Designing a nanobody against a DUF3572 domain-containing protein

The target was a DUF3572 domain-containing protein from Alphaproteobacteria.

Target sequence, possibly a single domain of the protein: MDREKAEITALRALAYLAGNEKNLDRMMRETGIDPRDLATTGDSGEILAGILDFLLGHEDMLIDFCEHEKMDALTPARARRLLPGAPMEDY

Starting nanobody, numbered sequentially rather than by an antibody scheme: EVQLVESGGGLVQPGRSLTLSCAASGFLSSNYVVGWYRQAPGKQRELVAAIADSFPIYADSVKGRFTISRDNAKNSIYLQMNSLRPEDTALYYCAALVSSGGEEDYWGQGTQVTVSS

Computed backbone of the complex, before any changes:
């Protein structure tokens, strides 16, 4: 997995969340990310990392997302490690 | 199957503008992430801009200069590029990235943008 594929995984995660108003609202409340502001503000890599952090913290959504994408259940975690602020690389 | 065809690339002077267009053949649902990537010689391909559902996202290097848009009626994706710099020189690819259901990602062949004095 490379940085491009990690970014694509996070973009797919955002689209998944945006397609369900309850999931999107939950993400915004828990992370403080507001997708309506992404065009003009913020560090896009950090925002995409935060979206994956949210998904990884919610097993029900993570499983559902991976099933919809025909994606290995470990792929979102692998993608997260390649985006800014990964815990193991910030020690 | 979806086919993506980019147009609008060319040679321009720094500070000028270009509009890239991407015509999609076939169905693009609102669930697709659509976007523009670019690859300069000897560099890895990088995200320029994308629309996830209805929300645009931009690479930090292009925020404030580039605008992505989507016209669902025309099945088309656009990139308005203002205040072009030599560093924007690259092959620009349109992409439709599937967010559901086992379909492959779709990529265009690319359109060249060269920014040079």
């Amino acid at each position: 997995m490379d940085r491009e594929k990690a970014e694509i995984t996070a973009l797919r995660a955002l689209a998944y969340l945006a397609g369900n108003e309850k999931n999107l609202d939950r993400m915004m409340r828990e992370t403080g990310i507001d997708p309506r502001d992404l065009a003009t503000t913020g560090d896009s890599g950090e925002i995409l990392a935060g979206i994956l952090d949210f998904l990884l913290g919610h097993e029900d959504m993570l499983i559902d997302f991976c099933e919809h994408e025909k994606m290995d259940a470990l792929t979102p975690a692998r993608a997260r490690r390649l985006l800014p602020g990964a815990p193991m690389e910030d020690y | 199957e979806v086919q993506l065809v980019e147009s609008g690339g060319g040679l321009v002077q720094p500070g000028r503008s270009l509009t890239l267009s991407c015509a999609a053949s076939g169905f693009l649902s609102s669930n697709y992430v659509v976007g523009w990537y670019r690859q300069a010689p000897g560099k890895q391909r990088e995200l320029v801009a994308a629309i996830a559902d209805s929300f645009p996202i931009y690479a930090d290097s292009v925020k404030g200069r580039f605008t992505i848009s989507r016209d669902n009626a025309k099945n088309s994706i656009y990139l308005q590029m203002n205040s072009l710099r030599p560093e924007d020189t690259a092959l620009y690819y349109c992409a439709a990235l599937v967010s559901s259901g086992g379909e492959e990602d779709y990529w265009g062949q690319g359109t060249q943008v060269t920014v040079s004095s």

All structures were computed, and each outcome came from comparing predicted interfaces, with nothing measured by experiment.

Trial 1 made D53I+S54W in the binder's CDR2. D53 lay against target A18, and S54 had no consistent partner. The variant ranked higher than the starting design and became the parent sequence, the basis for further substitutions. I53 kept the contact with target A18, while W54 reached target L24, M28 and P35. This nonpolar patch probably suited hydrophobic side chains better than an aspartate and a serine, although the two effects could not be separated.

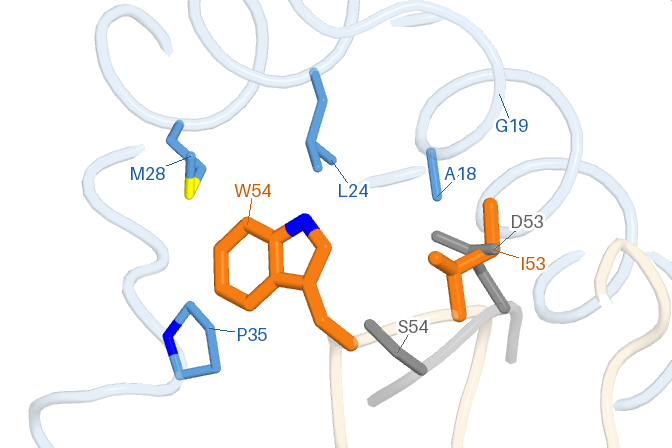
D53I+S54W beside target A18, L24, M28 and P35, with old side chains in gray, new ones in orange and target residues in blue. Here and below, any dashes link polar atoms that lie close in one sampled model; the text follows the consensus of the predictions, so the two can differ.

Trial 2 tested F55P+I57S, also in CDR2. F55 nestled among target L14, L24, M27, M28, I33 and P35, and I57 touched target L14, S44, I47 and L48. Predicted binding was far weaker, and the parent sequence stayed. The variant could not be placed reliably on the target. Removing two large hydrophobic side chains was a plausible cause, and proline may also have distorted the loop.

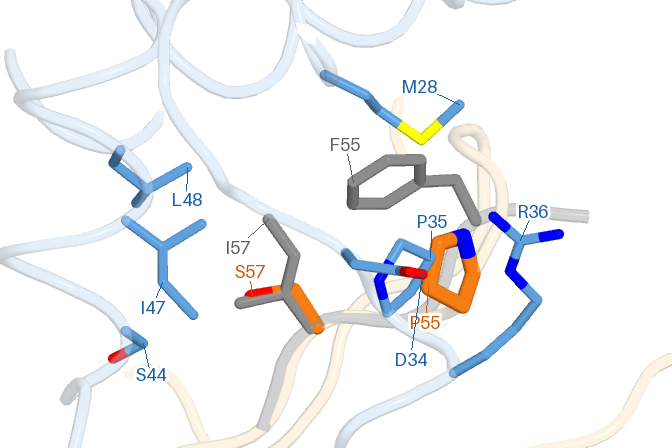
F55P+I57S overlaid on the parent's pose, near target M28, P35, I47 and L48.

Trial 3, F55R+Y58A, replaced the same phenylalanine along with a tyrosine that only grazed target D43 and S44. It ranked far lower and was discarded. No dependable binding arrangement emerged, perhaps because arginine brought a charge into a hydrophobic pocket, where it would lose its favorable contact with water.

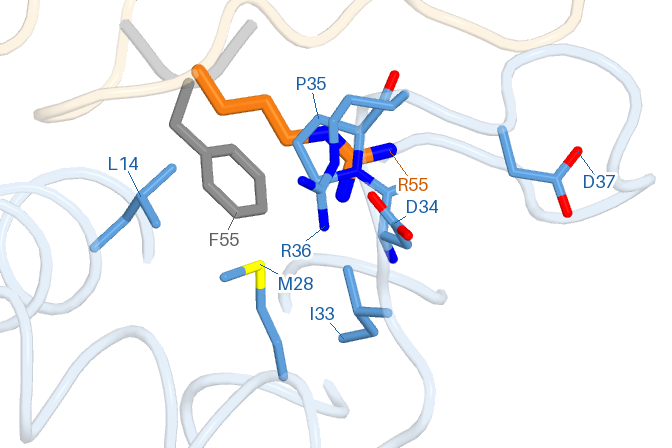
F55R overlaid on the parent's pose, near target L14, M28, I33 and P35.

Trial 4 made F55I+P56L, changing the pocket residue and the neighboring proline, which rested on target P35. The pair was predicted to destabilize the complex greatly and was dropped. Within the pocket, I55 retained only target L14 and P35, while binder L56 and Y58 met target A39. Isoleucine may have been the wrong shape, and losing proline may have loosened the loop.

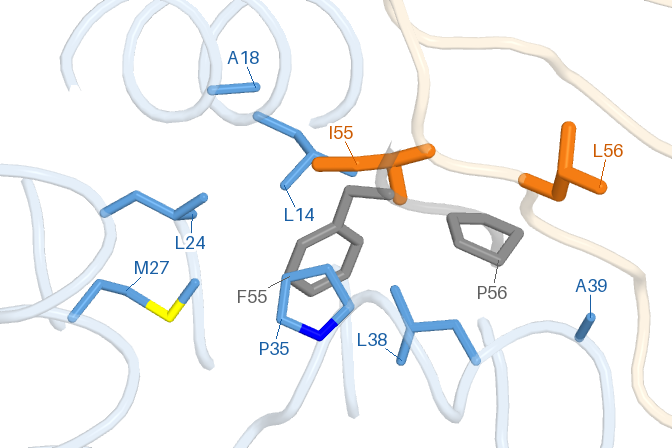
F55I+P56L with target L14, L24, M27, P35 and A39.

In trial 5, F55K+I57N changed the residues facing the target's pocket and its I47 and L48 patch. This variant fell far below the parent sequence in rank, and its position on the target was uncertain. A charge and a polar amide were probably poor replacements on two largely nonpolar surfaces.

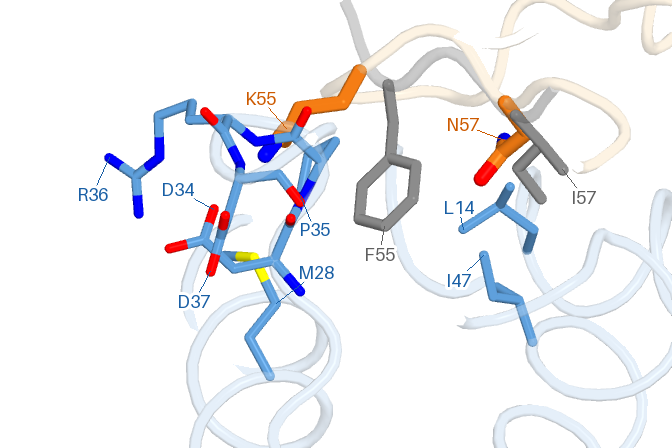
F55K+I57N overlaid on the parent's pose, near target L14, M28, P35 and I47.

Trial 6 introduced I57R+Y58R. I57 had leaned on target L14, S44, I47 and L48, whereas Y58 had brushed target D43 and S44. Predicted binding was weaker, so neither substitution was kept. The binder shifted, with R57 forming a salt bridge to target E7 but also approaching the positively charged target R3, and R58 finding no lasting partner. Binder R45 lost its salt bridge to target E4, and binder A50 and A52 left target L11 and L14, respectively. The new ion pair apparently did not repay these losses.

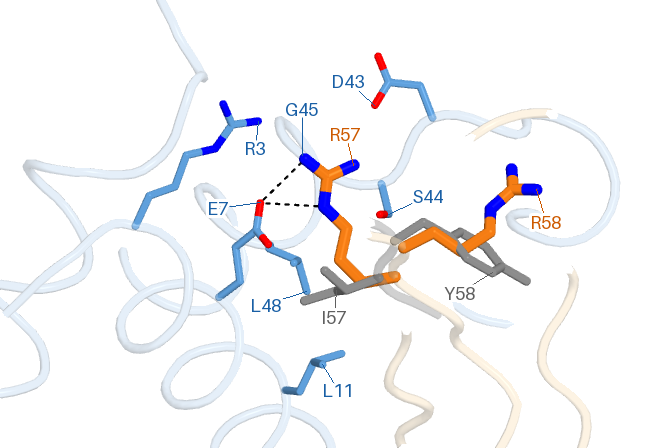
I57R+Y58R near target R3, E7, S44 and L48, with the parent overlaid on the new pose.

Trial 7, F55E+S99Q, altered the pocket phenylalanine and a CDR3 serine that had a backbone hydrogen bond with target R12. It ranked far lower, leaving the parent sequence in place. There was no trustworthy structure to inspect, but the result fitted the idea that the pocket disfavored charge of either sign. The part played by S99Q remained unknown.

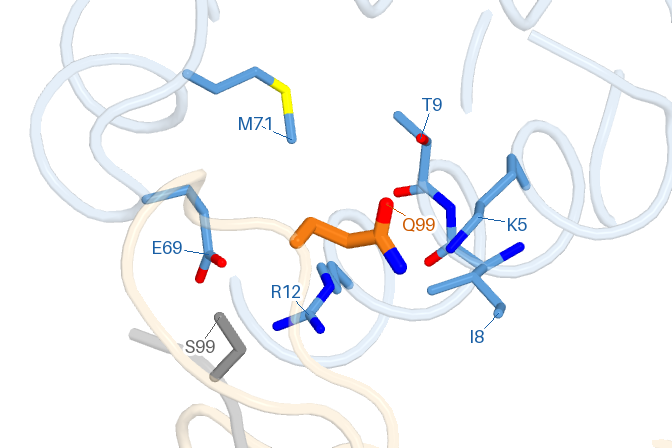
S99Q overlaid on the parent's pose, near target I8, R12 and E69.

Trial 8 made N31Q+V33L in CDR1, where N31 skimmed target A15 and V33 sat against target L11. The substitutions were predicted to destabilize the complex severely and were not retained. The binding geometry was unresolved. Each preserved the side chain's chemistry while adding a carbon, so crowding was a possible explanation.

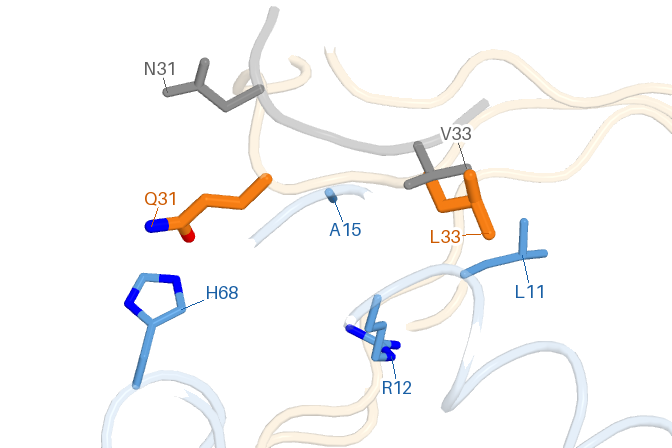
N31Q+V33L overlaid on the parent's pose, near target L11, R12 and A15.

Trial 9 tested A52R+G102K. A52 in CDR2 fitted against target L14 and A15, and G102 in CDR3 had no regular contact. Predicted binding was much weaker than for the parent sequence, and no convincing complex formed. Arginine probably could not fit where a methyl group had met the target helix, though the lysine may have contributed.

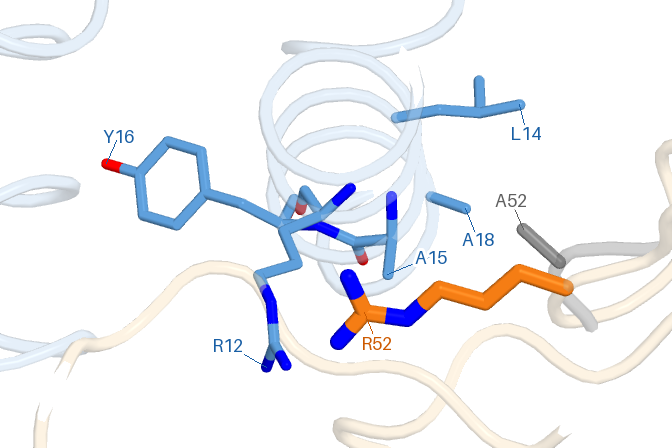
A52R overlaid on the parent's pose, near target L14, A15 and A18.

Trial 10, P56I+G102D, replaced the proline resting on target P35 and the same unengaged glycine. The variant ranked far lower and was set aside. I56 touched target A39 instead, binder V33 and A50 lost target L11, and binder A52 lost target A15. As in trial 4, the proline may have been holding CDR2 in a shape that seated its neighbors well.

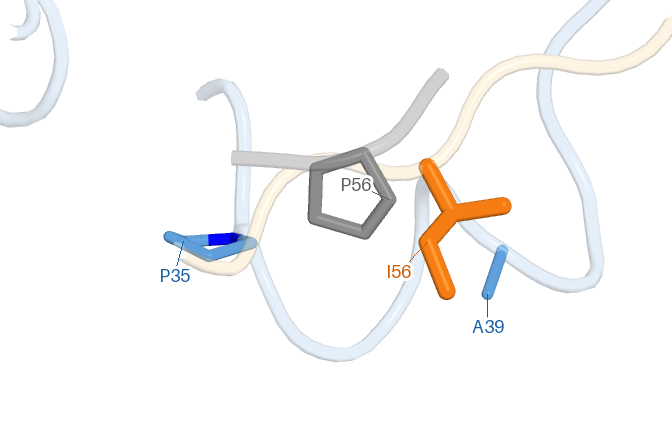
P56I with target P35 and A39.

Trial 11 made L97F+S100G in CDR3. L97 contacted target I8 and L11, while S100 lay at the fringe of target R12, H68 and E69. The pair was predicted to stabilize the complex and entered the parent sequence. F97 lay against target I8, and new hydrogen bonds joined binder S99 and G100 to target E69 and binder E104 to target R12, the latter two involving backbone. Glycine's flexibility may have let the loop settle against these charged residues, or the aromatic ring may have covered the helix better.

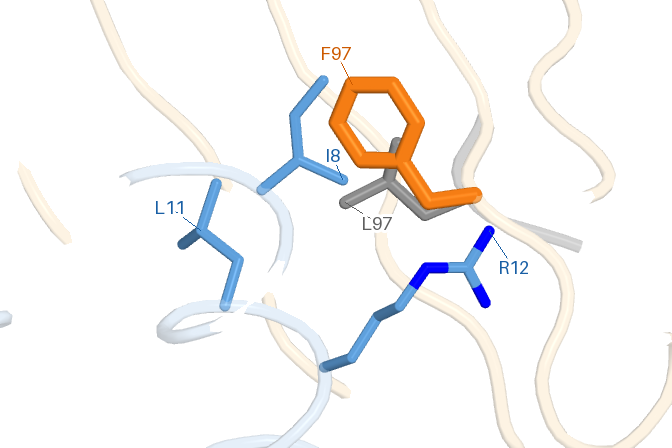
L97F with target I8, L11 and R12.

In trial 12, A52V+G102N changed the alanine facing target L14 and A15 and a glycine that now lightly touched target E69 and K70. It ranked lower and was not carried forward. V52 kept the alanine's partners and N102 had none, but contacts from binder I53, P56 and E104 to target A15, P35 and R12, respectively, disappeared. Together with trial 9, this suggested little spare room at binder position 52.

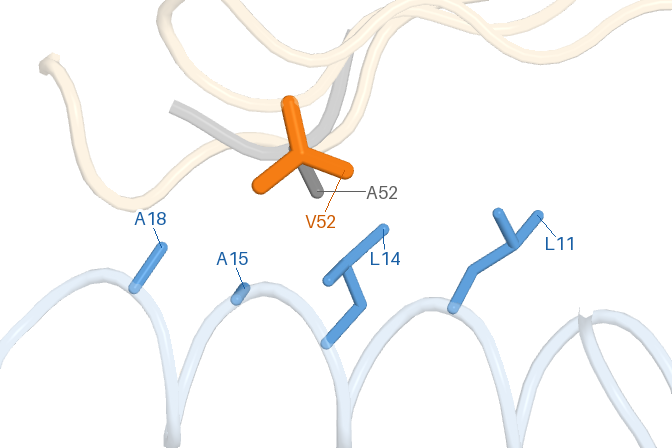
A52V with target L11, L14, A15 and A18.

Trial 13 tested F55L+G102Q. In this parent sequence F55 touched target L14, L24, M27, I33 and P35, and G102 remained peripheral. Predicted binding was about the same, and the parent sequence was retained. L55 reached only target I33 and P35, and Q102 made no stable contact. Binder V33 moved from target L11 to L14 and A15, and binder Y37 gained a hydrogen bond to target E7. Such adjustments may have offset the lost contacts, so an aromatic ring did not appear essential in the pocket.

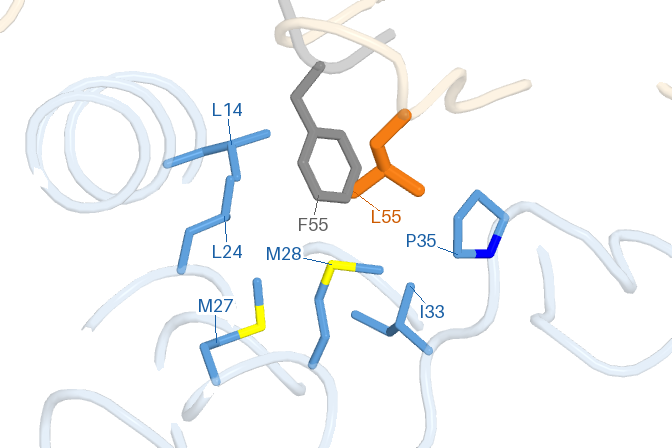
F55L with target L14, L24, M27, I33 and P35.

Trial 14 made Y32N+V33A in CDR1. Y32 had no persistent target contact, and V33 rested on target L11. This variant ranked higher and became the parent sequence. A33 still touched target L11, and N32 remained unengaged. Elsewhere, binder Y37 hydrogen-bonded to target E7 and binder W54 gained target M28 and R36, while binder I53 lost target A15. A smaller residue at position 33 may have eased the fit against the helix, but an indirect effect of Y32N could not be excluded.

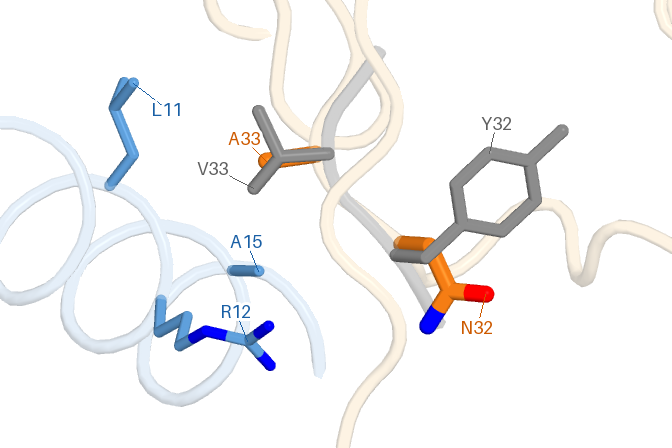
Y32N+V33A with target L11, R12 and A15.

Trial 15, A33I+G100Y, replaced the alanine on target L11 and the glycine that had a backbone hydrogen bond with target E69. Predicted binding weakened, and the pair was rejected. I33 touched target L11, R12 and A15, but Y100 made only glancing contacts. Binder Y37 lost target E4 and E7, and binder W54 lost target M28. Added bulk seemed to gain local contact at the expense of the wider fit.

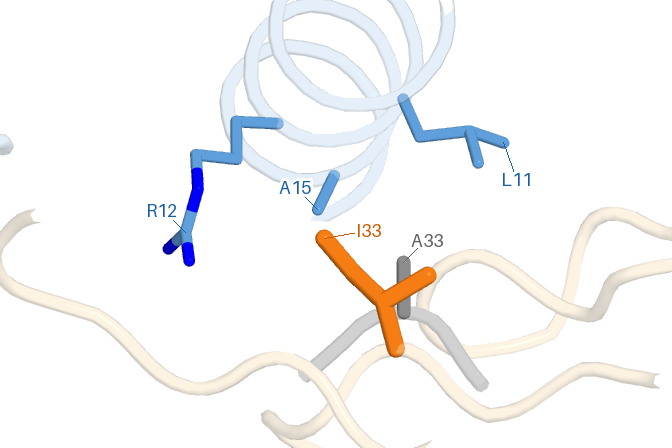
A33I with target L11, R12 and A15.

Trial 16 introduced F55I+D105I. F55 filled the hydrophobic pocket, while D105 in CDR3 formed salt bridges with target K5 and R12 and touched target I8. A large destabilization of the complex was predicted, so the parent sequence stood. I105 kept target I8 but could not form salt bridges. I55 contacted target L14, A18, L24 and P35, missing target M27, M28 and I33. Either loss could have been responsible. Since leucine had been tolerated at position 55, isoleucine's branching next to the backbone may have mattered.

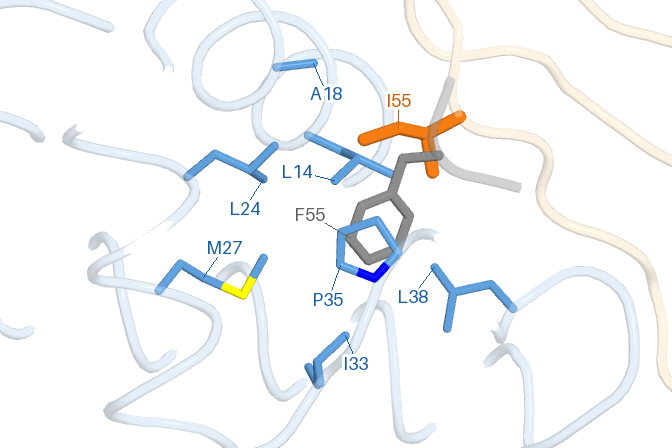
F55I with target L14, A18, L24, M27, I33 and P35.

Trial 17 tested A50L+E103D. A50 in CDR2 sat against target L11, and E103 in CDR3 just reached target R12. The variant ranked far below the parent sequence and could not be positioned with any certainty. The likelier cause was leucine crowding a space suited to alanine, although the substitutions were not tested separately.

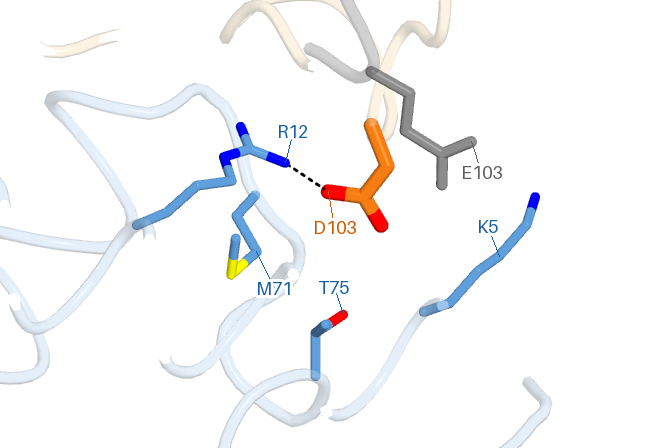
E103D overlaid on the parent's pose, near target K5, R12 and M71.

Trial 18 made V98A+G102D in CDR3. V98 had a backbone hydrogen bond with target R12, and G102 grazed target R12 and E69. The rank was essentially unchanged, and the parent sequence was kept. A98 preserved the hydrogen bond, which presumably did not need the valine side chain, and D102 had no consistent partner. Binder F97 and E104 lost contacts with target R12, and binder S99 lost its bond to target E69. The contacts did not explain why this cost so little.

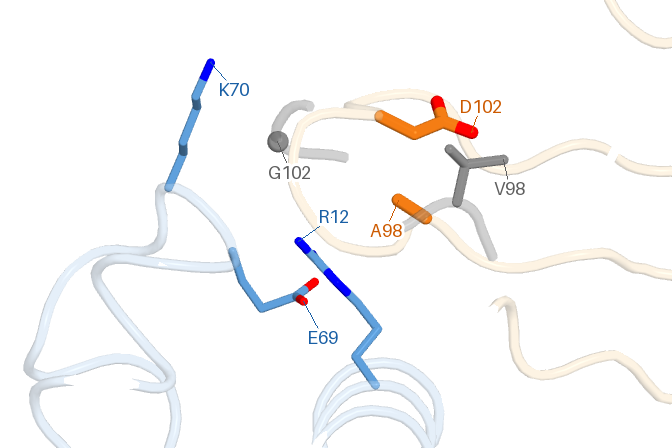
V98A+G102D with target R12, E69 and K70.

The best design came from trial 14. It carried Y32N+V33A+D53I+S54W+L97F+S100G, ranked far higher than the starting nanobody and had a confidently predicted interface.

Final sequence: EVQLVESGGGLVQPGRSLTLSCAASGFLSSNNAVGWYRQAPGKQRELVAAIAIWFPIYADSVKGRFTISRDNAKNSIYLQMNSLRPEDTALYYCAAFVSGGGEEDYWGQGTQVTVSS

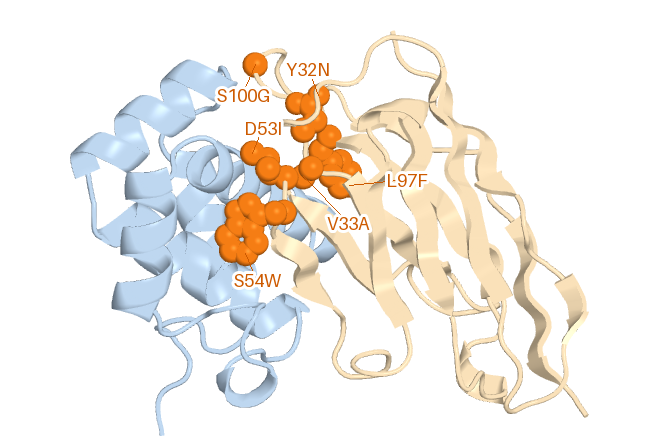
The whole final complex, with the target in pale blue, the binder in pale orange and side chains that differ from the start as orange spheres.

Overall, the predictions favored a hydrophobic CDR2: I53 on target A18, W54 and F55 in the region around target L24, M28 and P35, P56 on target P35, and I57 against target I47 and L48. They favored small side chains at binder positions 33, 50 and 52, facing target L11, L14 and A15. In CDR3 they favored F97 over target I8, a glycine at position 100 beside target E69, and an acidic D105 paired with target K5 and R12. Binder framework residues Y37 and R45 added polar contacts with target E7 and E4, though neither was varied.

Because substitutions came in pairs, these preferences remained inferences. The predictions tolerated leucine at binder position 55, alanine at 98, and glutamine or aspartate at 102. They argued against charge, proline or isoleucine at 55, replacing P56, polar or charged residues at 57, giving up the charge at 105, and adding bulk at 33, 50 or 52.